Designing a minibinder against enamine/imine deaminase

This site on enamine/imine deaminase is built entirely from loops, where hydrophobic side chains lie among charges and backbone amides. A binder has to fit that uneven surface while making up for the water it strips from polar groups.

Target sequence: MPRETITTSEAPSSPLYSQAVRAGNHIYVSGTVGVDISTGKLAGESIQEQTHQALANCETILKAAGSGLNDLVEIGVLLARPEDFAGFNEEYARWFPSDPPARYVAKLGVELPGILISIRATAVTA

Starting minibinder, 91 residues: SNRFLRRLVRNALGPPPRAWMNFVELSNREIEELYELLREEGFSLKEEEQEDEEGNEWLVTFARGRLRVNLFEGRSGEDRWIVMIIRVVKQ

This is the structural model for those sequences.
Amino acid sequence: MPRETITTSEAPSSPLYSQAVRAGNHIYVSGTVGVDISTGKLAGESIQEQTHQALANCETILKAAGSGLNDLVEIGVLLARPEDFAGFNEEYARWFPSDPPARYVAKLGVELPGILISIRATAVTA
Amino acid sequence: SNRFLRRLVRNALGPPPRAWMNFVELSNREIEELYELLREEGFSLKEEEQEDEEGNEWLVTFARGRLRVNLFEGRSGEDRWIVMIIRVVKQ
């Protein structure tokens, strides 16, 4: 099955992985952190600020693929600190007030400086 | 000198995307060498900020014209740092 790399200058990118890959009507969004591209820094020190920015970045990547957050069927969340679960859910719930995608939340197993959250996602288009 | 670090700096000089990032593991000496290579390429230190009380987390920013290289440095061992490198083009 041929794959298409999704690229946008409006979200963080890395030489280590694609921002997203499309295969048929499935879009796989790489783990996305809360970096603000206008400053080149994490959006803030709080879990709410980093969750907001990570979801915004994920949405930007999905839009570059012709999709959006409403097409998500699964979202995977890695948290650096277990105590951030409640704060993460507070911000997350604002983004998915109804019909949320399937979700897992797990501990981020690598130490990445300043990073509290990484979010990966899968979208399915019609 | 270190070919890996020279390639990393060369990539930081490359054209957009607006925010390019990479993660690397560096020794104490390799961090110093990275700073030296950035300076050789015309970057100057703009900011060096300790983010924790223990001195194990730092934000170091280099600039060259509209280019900014932000180094989020986290110590993960006695001679081991995990560094998130973010290059942005200032608008």

All structures and binding outcomes here are computed predictions, not measurements. Each trial alters the parent, meaning the best design so far. Residues belong to the binder unless marked as the target's.

1. Problem: Good or bad for binding: Arg18Asn/Asn70Asp? Solution: Very bad, by prediction. In the parent, loop residue Arg18 grazes target Ser9, while Asn70 on strand 4 hydrogen-bonds to the backbone of target Thr39 and Gly40. The variant cannot be placed reliably. Aspartate lacks asparagine's donor group and may repel backbone carbonyls, though either substitution could be responsible.

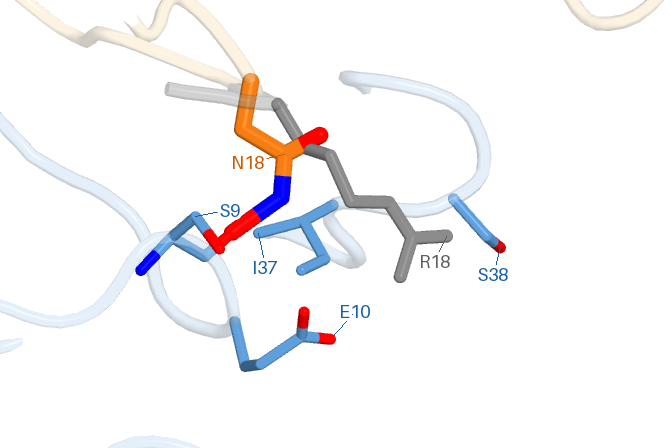
Arg18Asn, with the old side chain gray, the new one orange, and target Ser9, Glu10, Ile37 and Ser38 blue. Only one of the repeated predictions is pictured each time, with dashes for its possible hydrogen bonds; the text counts only contacts that most of the models share.

2. Problem: Should I expect Trp20Val/Asn70Trp to boost binding? Solution: No, expect a steep decline. Trp20 on strand 1 normally rests against target Pro15, and no dependable binding mode emerges for the variant. Valine probably covers less of that proline, while tryptophan may be too bulky for the place where Asn70 meets the target backbone.

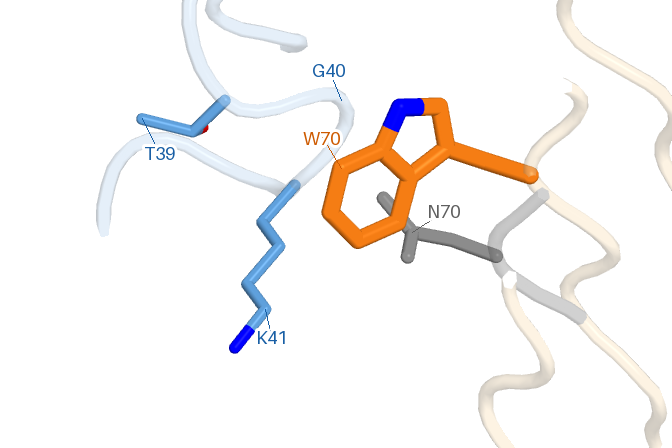
Asn70Trp beside target Thr39, Gly40 and Lys41.

3. Problem: Would Leu59Trp be considered an affinity-maturing change? Solution: No, predicted affinity stays about flat, and the parent stands. Leu59 on strand 3 touches target Lys41, and tryptophan also reaches target Gly40. Meanwhile Phe72 trades target Lys41 for target Leu42 and Gly114, and Asn22 loses target Pro15, so gains and losses may cancel.

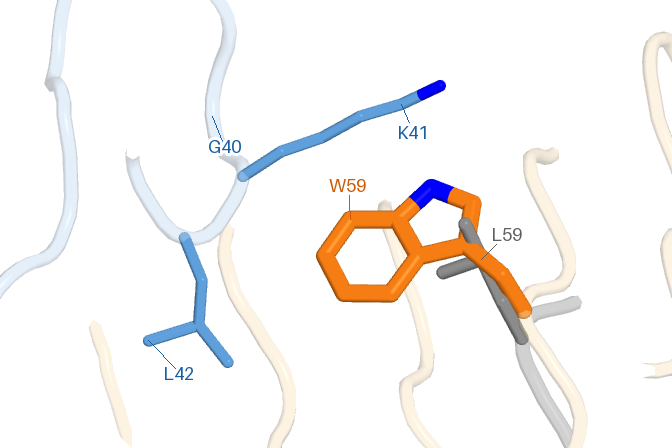
Leu59Trp beside target Gly40, Lys41 and Leu42.

4. Problem: Is Phe72Tyr good or bad for binding? Solution: Good, with a large predicted gain, and this becomes the parent. The strand 4 ring still lies against target Lys41 and Pro113, but now also contacts target Leu42 and hydrogen-bonds to its backbone. Asn70 picks up target Lys41 as well. The added hydroxyl likely anchors the ring by satisfying a polar backbone group.

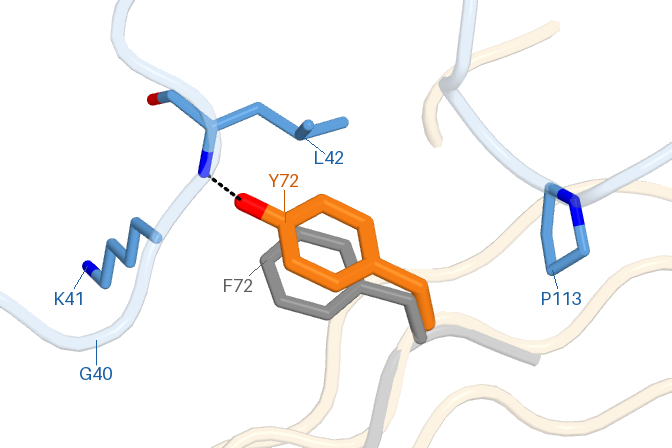
Phe72Tyr among target Gly40, Lys41, Leu42 and Pro113.

5. Problem: Should I expect a boost from Ala19Gln/Tyr72Gly? Solution: No, expect much weaker binding. Ala19 on strand 1 pairs with the backbone of target Ser13 and touches target Ile37. The variant has no trustworthy pose. Losing the ring and hydroxyl of Tyr72 is a plausible cause, but glutamine's share cannot be separated.

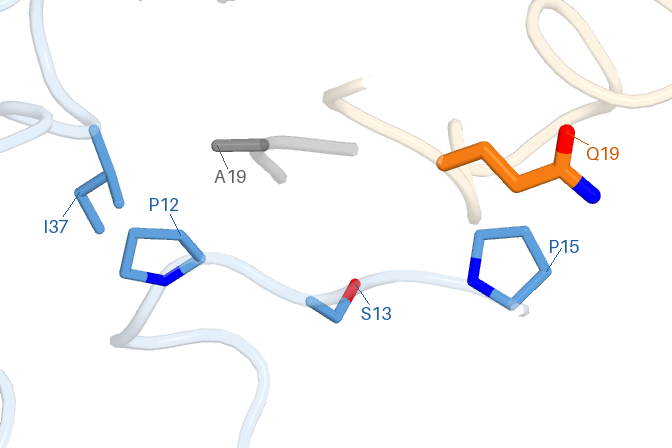
Ala19Gln, laid onto the parent's pose, near target Pro12, Ser13, Pro15 and Ile37.

6. Problem: Would Gly74Tyr mature affinity? Solution: No, it sharply erodes predicted affinity in this parent. Gly74 on strand 4 only skims target Pro113, whereas tyrosine lies against it. That added contact does not explain the loss.

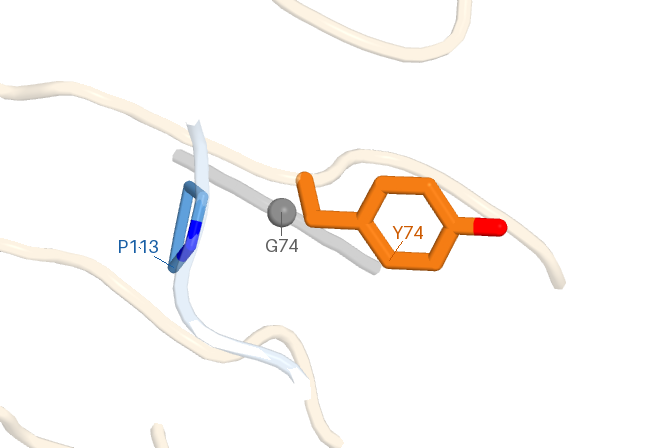
Gly74Tyr beside target Pro113.

7. Problem: Good or bad for binding: Tyr72Trp? Solution: Bad, with a large computed loss. Tryptophan still contacts target Lys41, Leu42 and Pro113, but the backbone hydrogen bond disappears. Asn70 also loses target Lys41, although Met21 gains target Pro12. Aromatic bulk apparently cannot replace a well-placed hydroxyl.

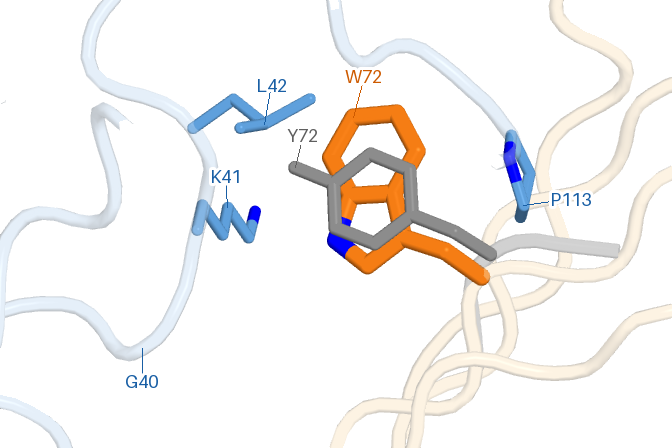
Tyr72Trp among target Gly40, Lys41, Leu42 and Pro113.

8. Problem: Should I expect Arg18His/Asn70Gly to boost binding? Solution: No, expect a large decline. In this parent Arg18 forms a salt bridge with target Glu10, whereas histidine merely brushes the surrounding loop. Glycine gives up Asn70's hydrogen bonds and its contact with target Lys41. Both losses probably outweigh a new contact between Val88 and target Ile37.

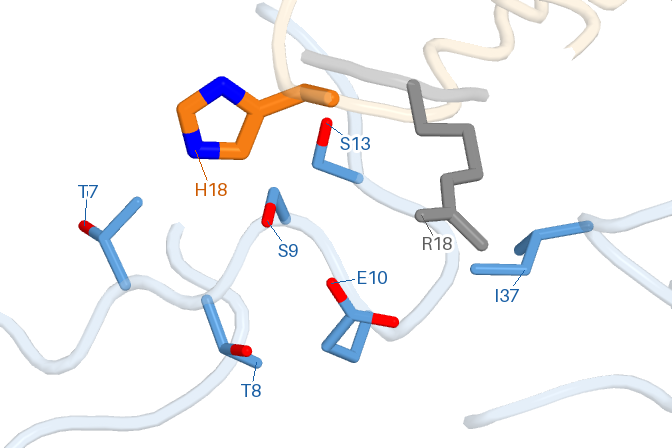
Arg18His near target Thr7, Thr8, Ser9, Glu10 and Ser13.

9. Problem: Would Leu59Ile/Met84Arg count as affinity-maturing? Solution: No, predicted affinity falls heavily. In the parent, Leu59 meets target Lys41, and Met84 on strand 5 nestles against target Leu42 and Ile115. No convincing complex emerges for the variant. Burying arginine's charge among hydrophobic groups is the likelier problem, though isoleucine's branching may contribute.

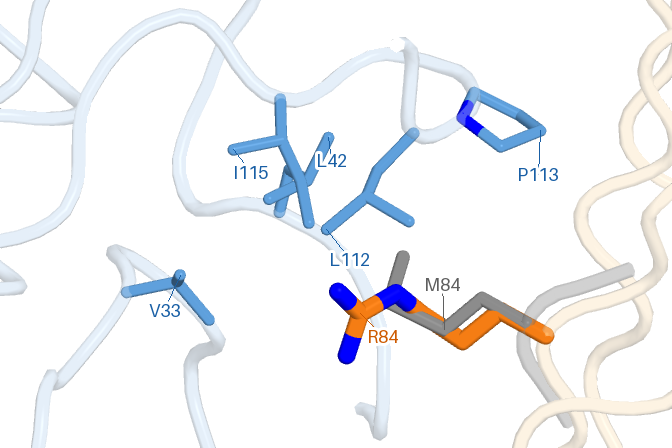
Met84Arg among target Val33, Leu42, Leu112, Pro113 and Ile115.

10. Problem: Good or bad for binding: Ile86Lys? Solution: Very bad, as modelled. Ile86 on strand 5 covers target Val35 and Gly40, and with lysine the binder's placement becomes uncertain. This nonpolar patch presumably offers nothing to repay the cost of pulling water away from a charge.

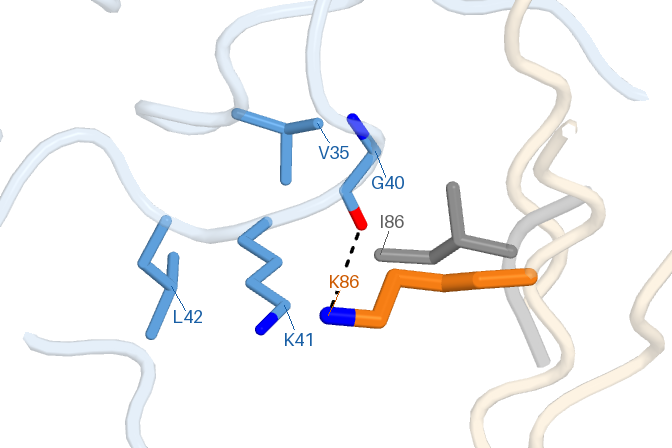
Ile86Lys near target Val35, Gly40, Lys41 and Leu42.

11. Problem: Should I expect Glu51Leu/Glu57Leu to boost binding? Solution: Yes, a boost is predicted, and both substitutions are carried forward. Loop residue Glu51 sits near target Glu45, and leucine removes that pairing of like charges. On strand 3, Glu57 has no steady partner, while Leu57 settles against target Pro113 and Gly114. Reduced repulsion, new packing or both could account for the gain.

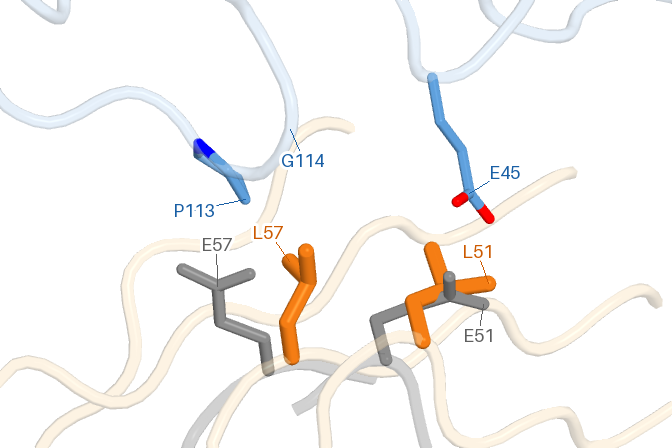
Glu51Leu/Glu57Leu with target Glu45, Pro113 and Gly114.

12. Problem: Would Gly74Tyr mature affinity in the current parent? Solution: No, computed affinity stays roughly level, so glycine remains. Tyrosine again firms up the contact with target Pro113, and Met21 gains target Pro12. The contrast with trial 6 suggests that the effect depends on context, perhaps on Leu57, which meets the same proline as the tyrosine.

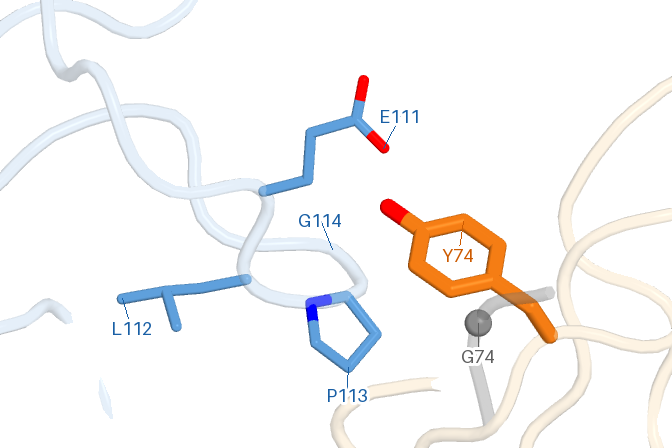
Gly74Tyr near target Glu111, Leu112, Pro113 and Gly114.

13. Problem: Good or bad for binding: Ile82His/Met84Phe? Solution: Neither, by prediction, and the parent is kept. On strand 5, His82 retains target Pro113 and adds target Glu111, while Phe84 retains target Leu42 and Ile115 and adds target Val35. However, the salt bridge from Glu47 on strand 2 to target Lys41 is lost, possibly offsetting the extra packing.

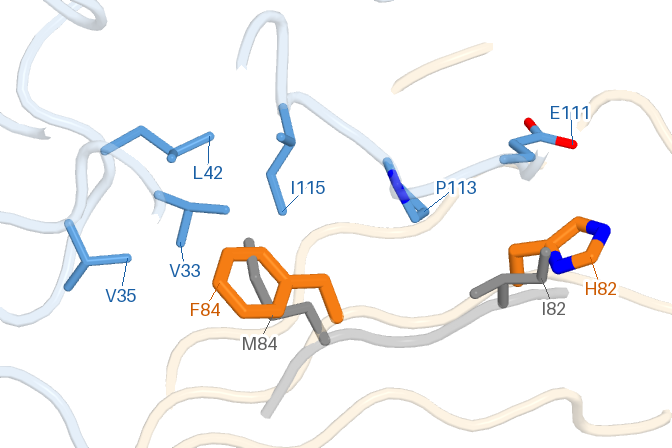
Ile82His/Met84Phe among target Val35, Leu42, Glu111, Pro113 and Ile115.

14. Problem: Should I expect a boost from Asn70Tyr/Ile86Trp? Solution: No, expect a sharp drop. Tyr70 keeps the hydrogen bond to target Thr39 but only leans on target Gly40 and Lys41. Trp86 holds target Val35 while exchanging target Gly40 for target Pro12. Glu47 loses its salt bridge and Met84 loses target Leu42, suggesting that the larger rings disturb the surrounding fit.

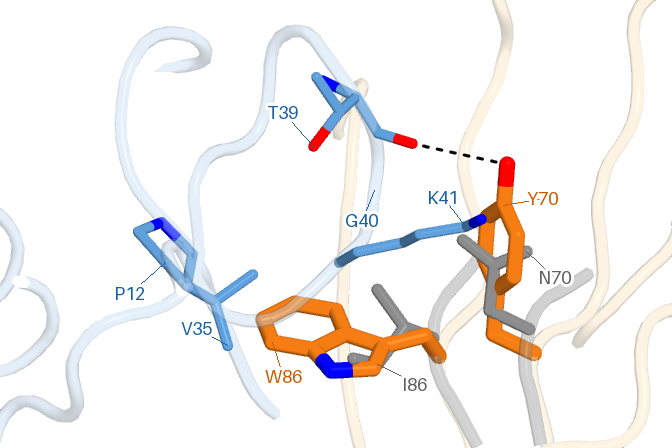
Asn70Tyr/Ile86Trp with target Pro12, Val35, Thr39, Gly40 and Lys41.

15. Problem: Would Pro17Met/Arg68Ile be considered affinity-maturing? Solution: Yes, it improves predicted affinity, and both substitutions join the parent. Loop position 17 touches target Ser13 before and after, and position 68 on strand 4 has no lasting target contact in either form. The contacts leave this gain unexplained.

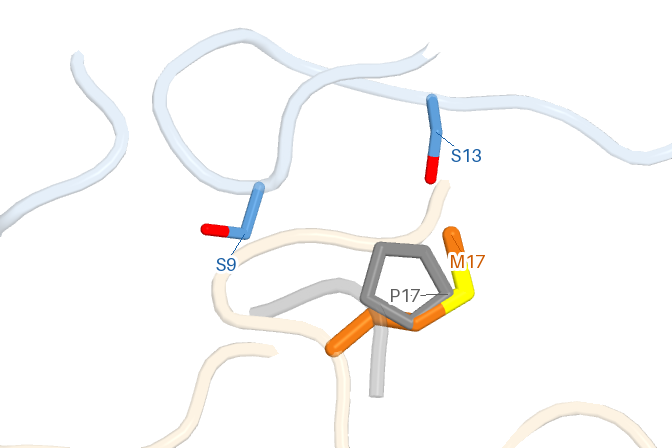
Pro17Met near target Ser9 and Ser13.

16. Problem: Is Tyr72Phe/Ile86Val good or bad for binding? Solution: Bad, and the predicted loss is large. Phe72 loses the hydrogen bond to target Leu42 and the contact with target Pro113. The shorter Val86 keeps target Gly40 but falls short of target Val35, and Asn70 slips off target Lys41. Trial 4 suggests that the missing hydroxyl explains at least part of this.

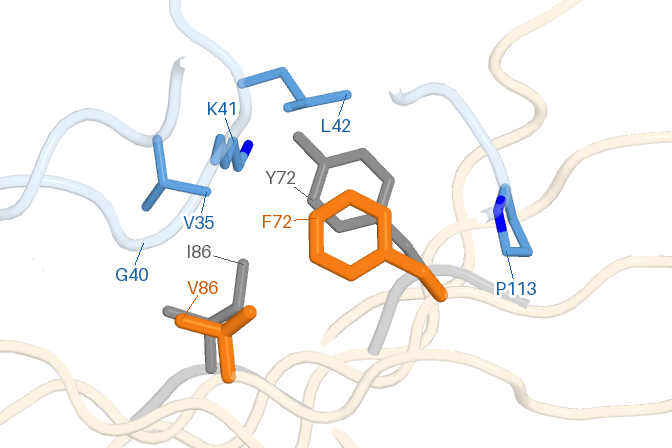
Tyr72Phe/Ile86Val among target Val35, Gly40, Lys41, Leu42 and Pro113.

17. Problem: Should I expect Pro15Ser/Ala19Leu to boost binding? Solution: Yes, expect a boost, and this variant becomes the parent. The binder's loop position 15 makes no consistent target contact with either residue. Leu19 preserves the hydrogen bonds to target Ser13 and the contact with target Ile37, and adds target Pro12, although Met21 loses target Val33. Extra hydrophobic coverage may help, but an indirect effect of serine cannot be excluded.

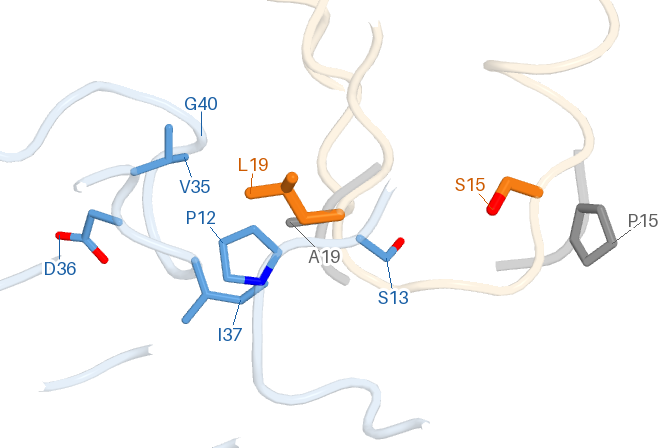
Pro15Ser/Ala19Leu with target Pro12, Ser13, Val35 and Ile37.

18. Problem: Would Tyr72Thr/Glu73Trp mature affinity? Solution: No, it erodes predicted affinity. Thr72 keeps only target Pro113, giving up target Lys41, target Leu42 and the hydrogen bond. Neighbouring position 73 hardly reaches target Pro113 with either side chain. Met21 regains target Val33 and Phe23 gains target Pro113, but these seem insufficient to replace the tyrosine.

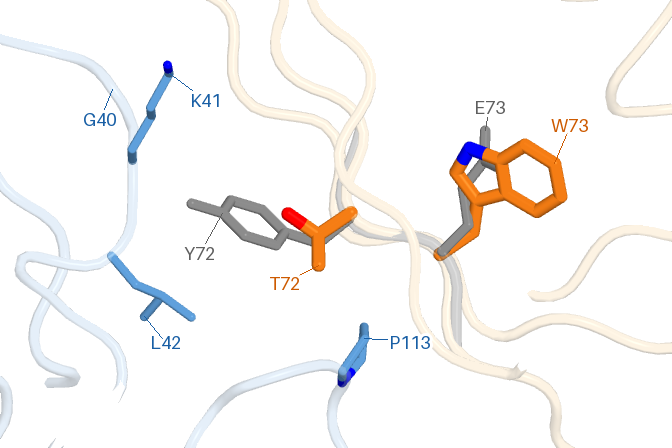
Tyr72Thr/Glu73Trp near target Gly40, Lys41, Leu42 and Pro113.

The best design overall comes from trial 17. It carries Pro15Ser/Pro17Met/Ala19Leu/Glu51Leu/Glu57Leu/Arg68Ile/Phe72Tyr and is predicted to bind far better than the start.

Final sequence: SNRFLRRLVRNALGSPMRLWMNFVELSNREIEELYELLREEGFSLKEEEQLDEEGNLWLVTFARGRLIVNLYEGRSGEDRWIVMIIRVVKQ

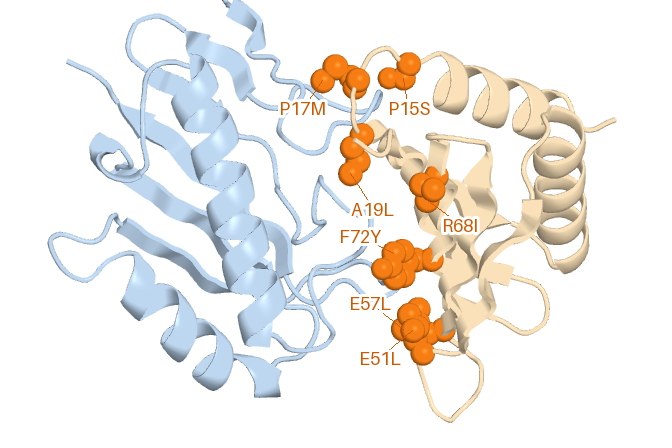
The whole final complex, with the target pale blue, the binder pale orange, and side chains that differ from the start as orange spheres.

The predictions favor a binder that hydrogen-bonds to the target's loop backbone and surrounds those bonds with nonpolar packing. The clearest preference is Tyr72, which bonds to target Leu42 where phenylalanine and tryptophan do not. Asn70 bonds to target Thr39 and Gly40, and every variant replacing it fares poorly, though always alongside a second substitution. The backbones of positions 19 and 21 pair with target Ser13.

Around these anchors, the models favor hydrophobic side chains: Ile86 against target Val35, methionine or possibly phenylalanine at 84 against target Leu42 and Ile115, Leu57 against target Pro113, and Leu19 against target Pro12 and Ile37. Support for the last three positions comes from paired substitutions. Arg18 and Glu47 supply salt bridges to target Glu10 and Lys41, respectively. The predictions argue against positive charge at 86 and probably 84, against large rings at 70, and perhaps against an acid near target Glu45. Extra bulk at 59 or 74 adds contact without any predicted benefit.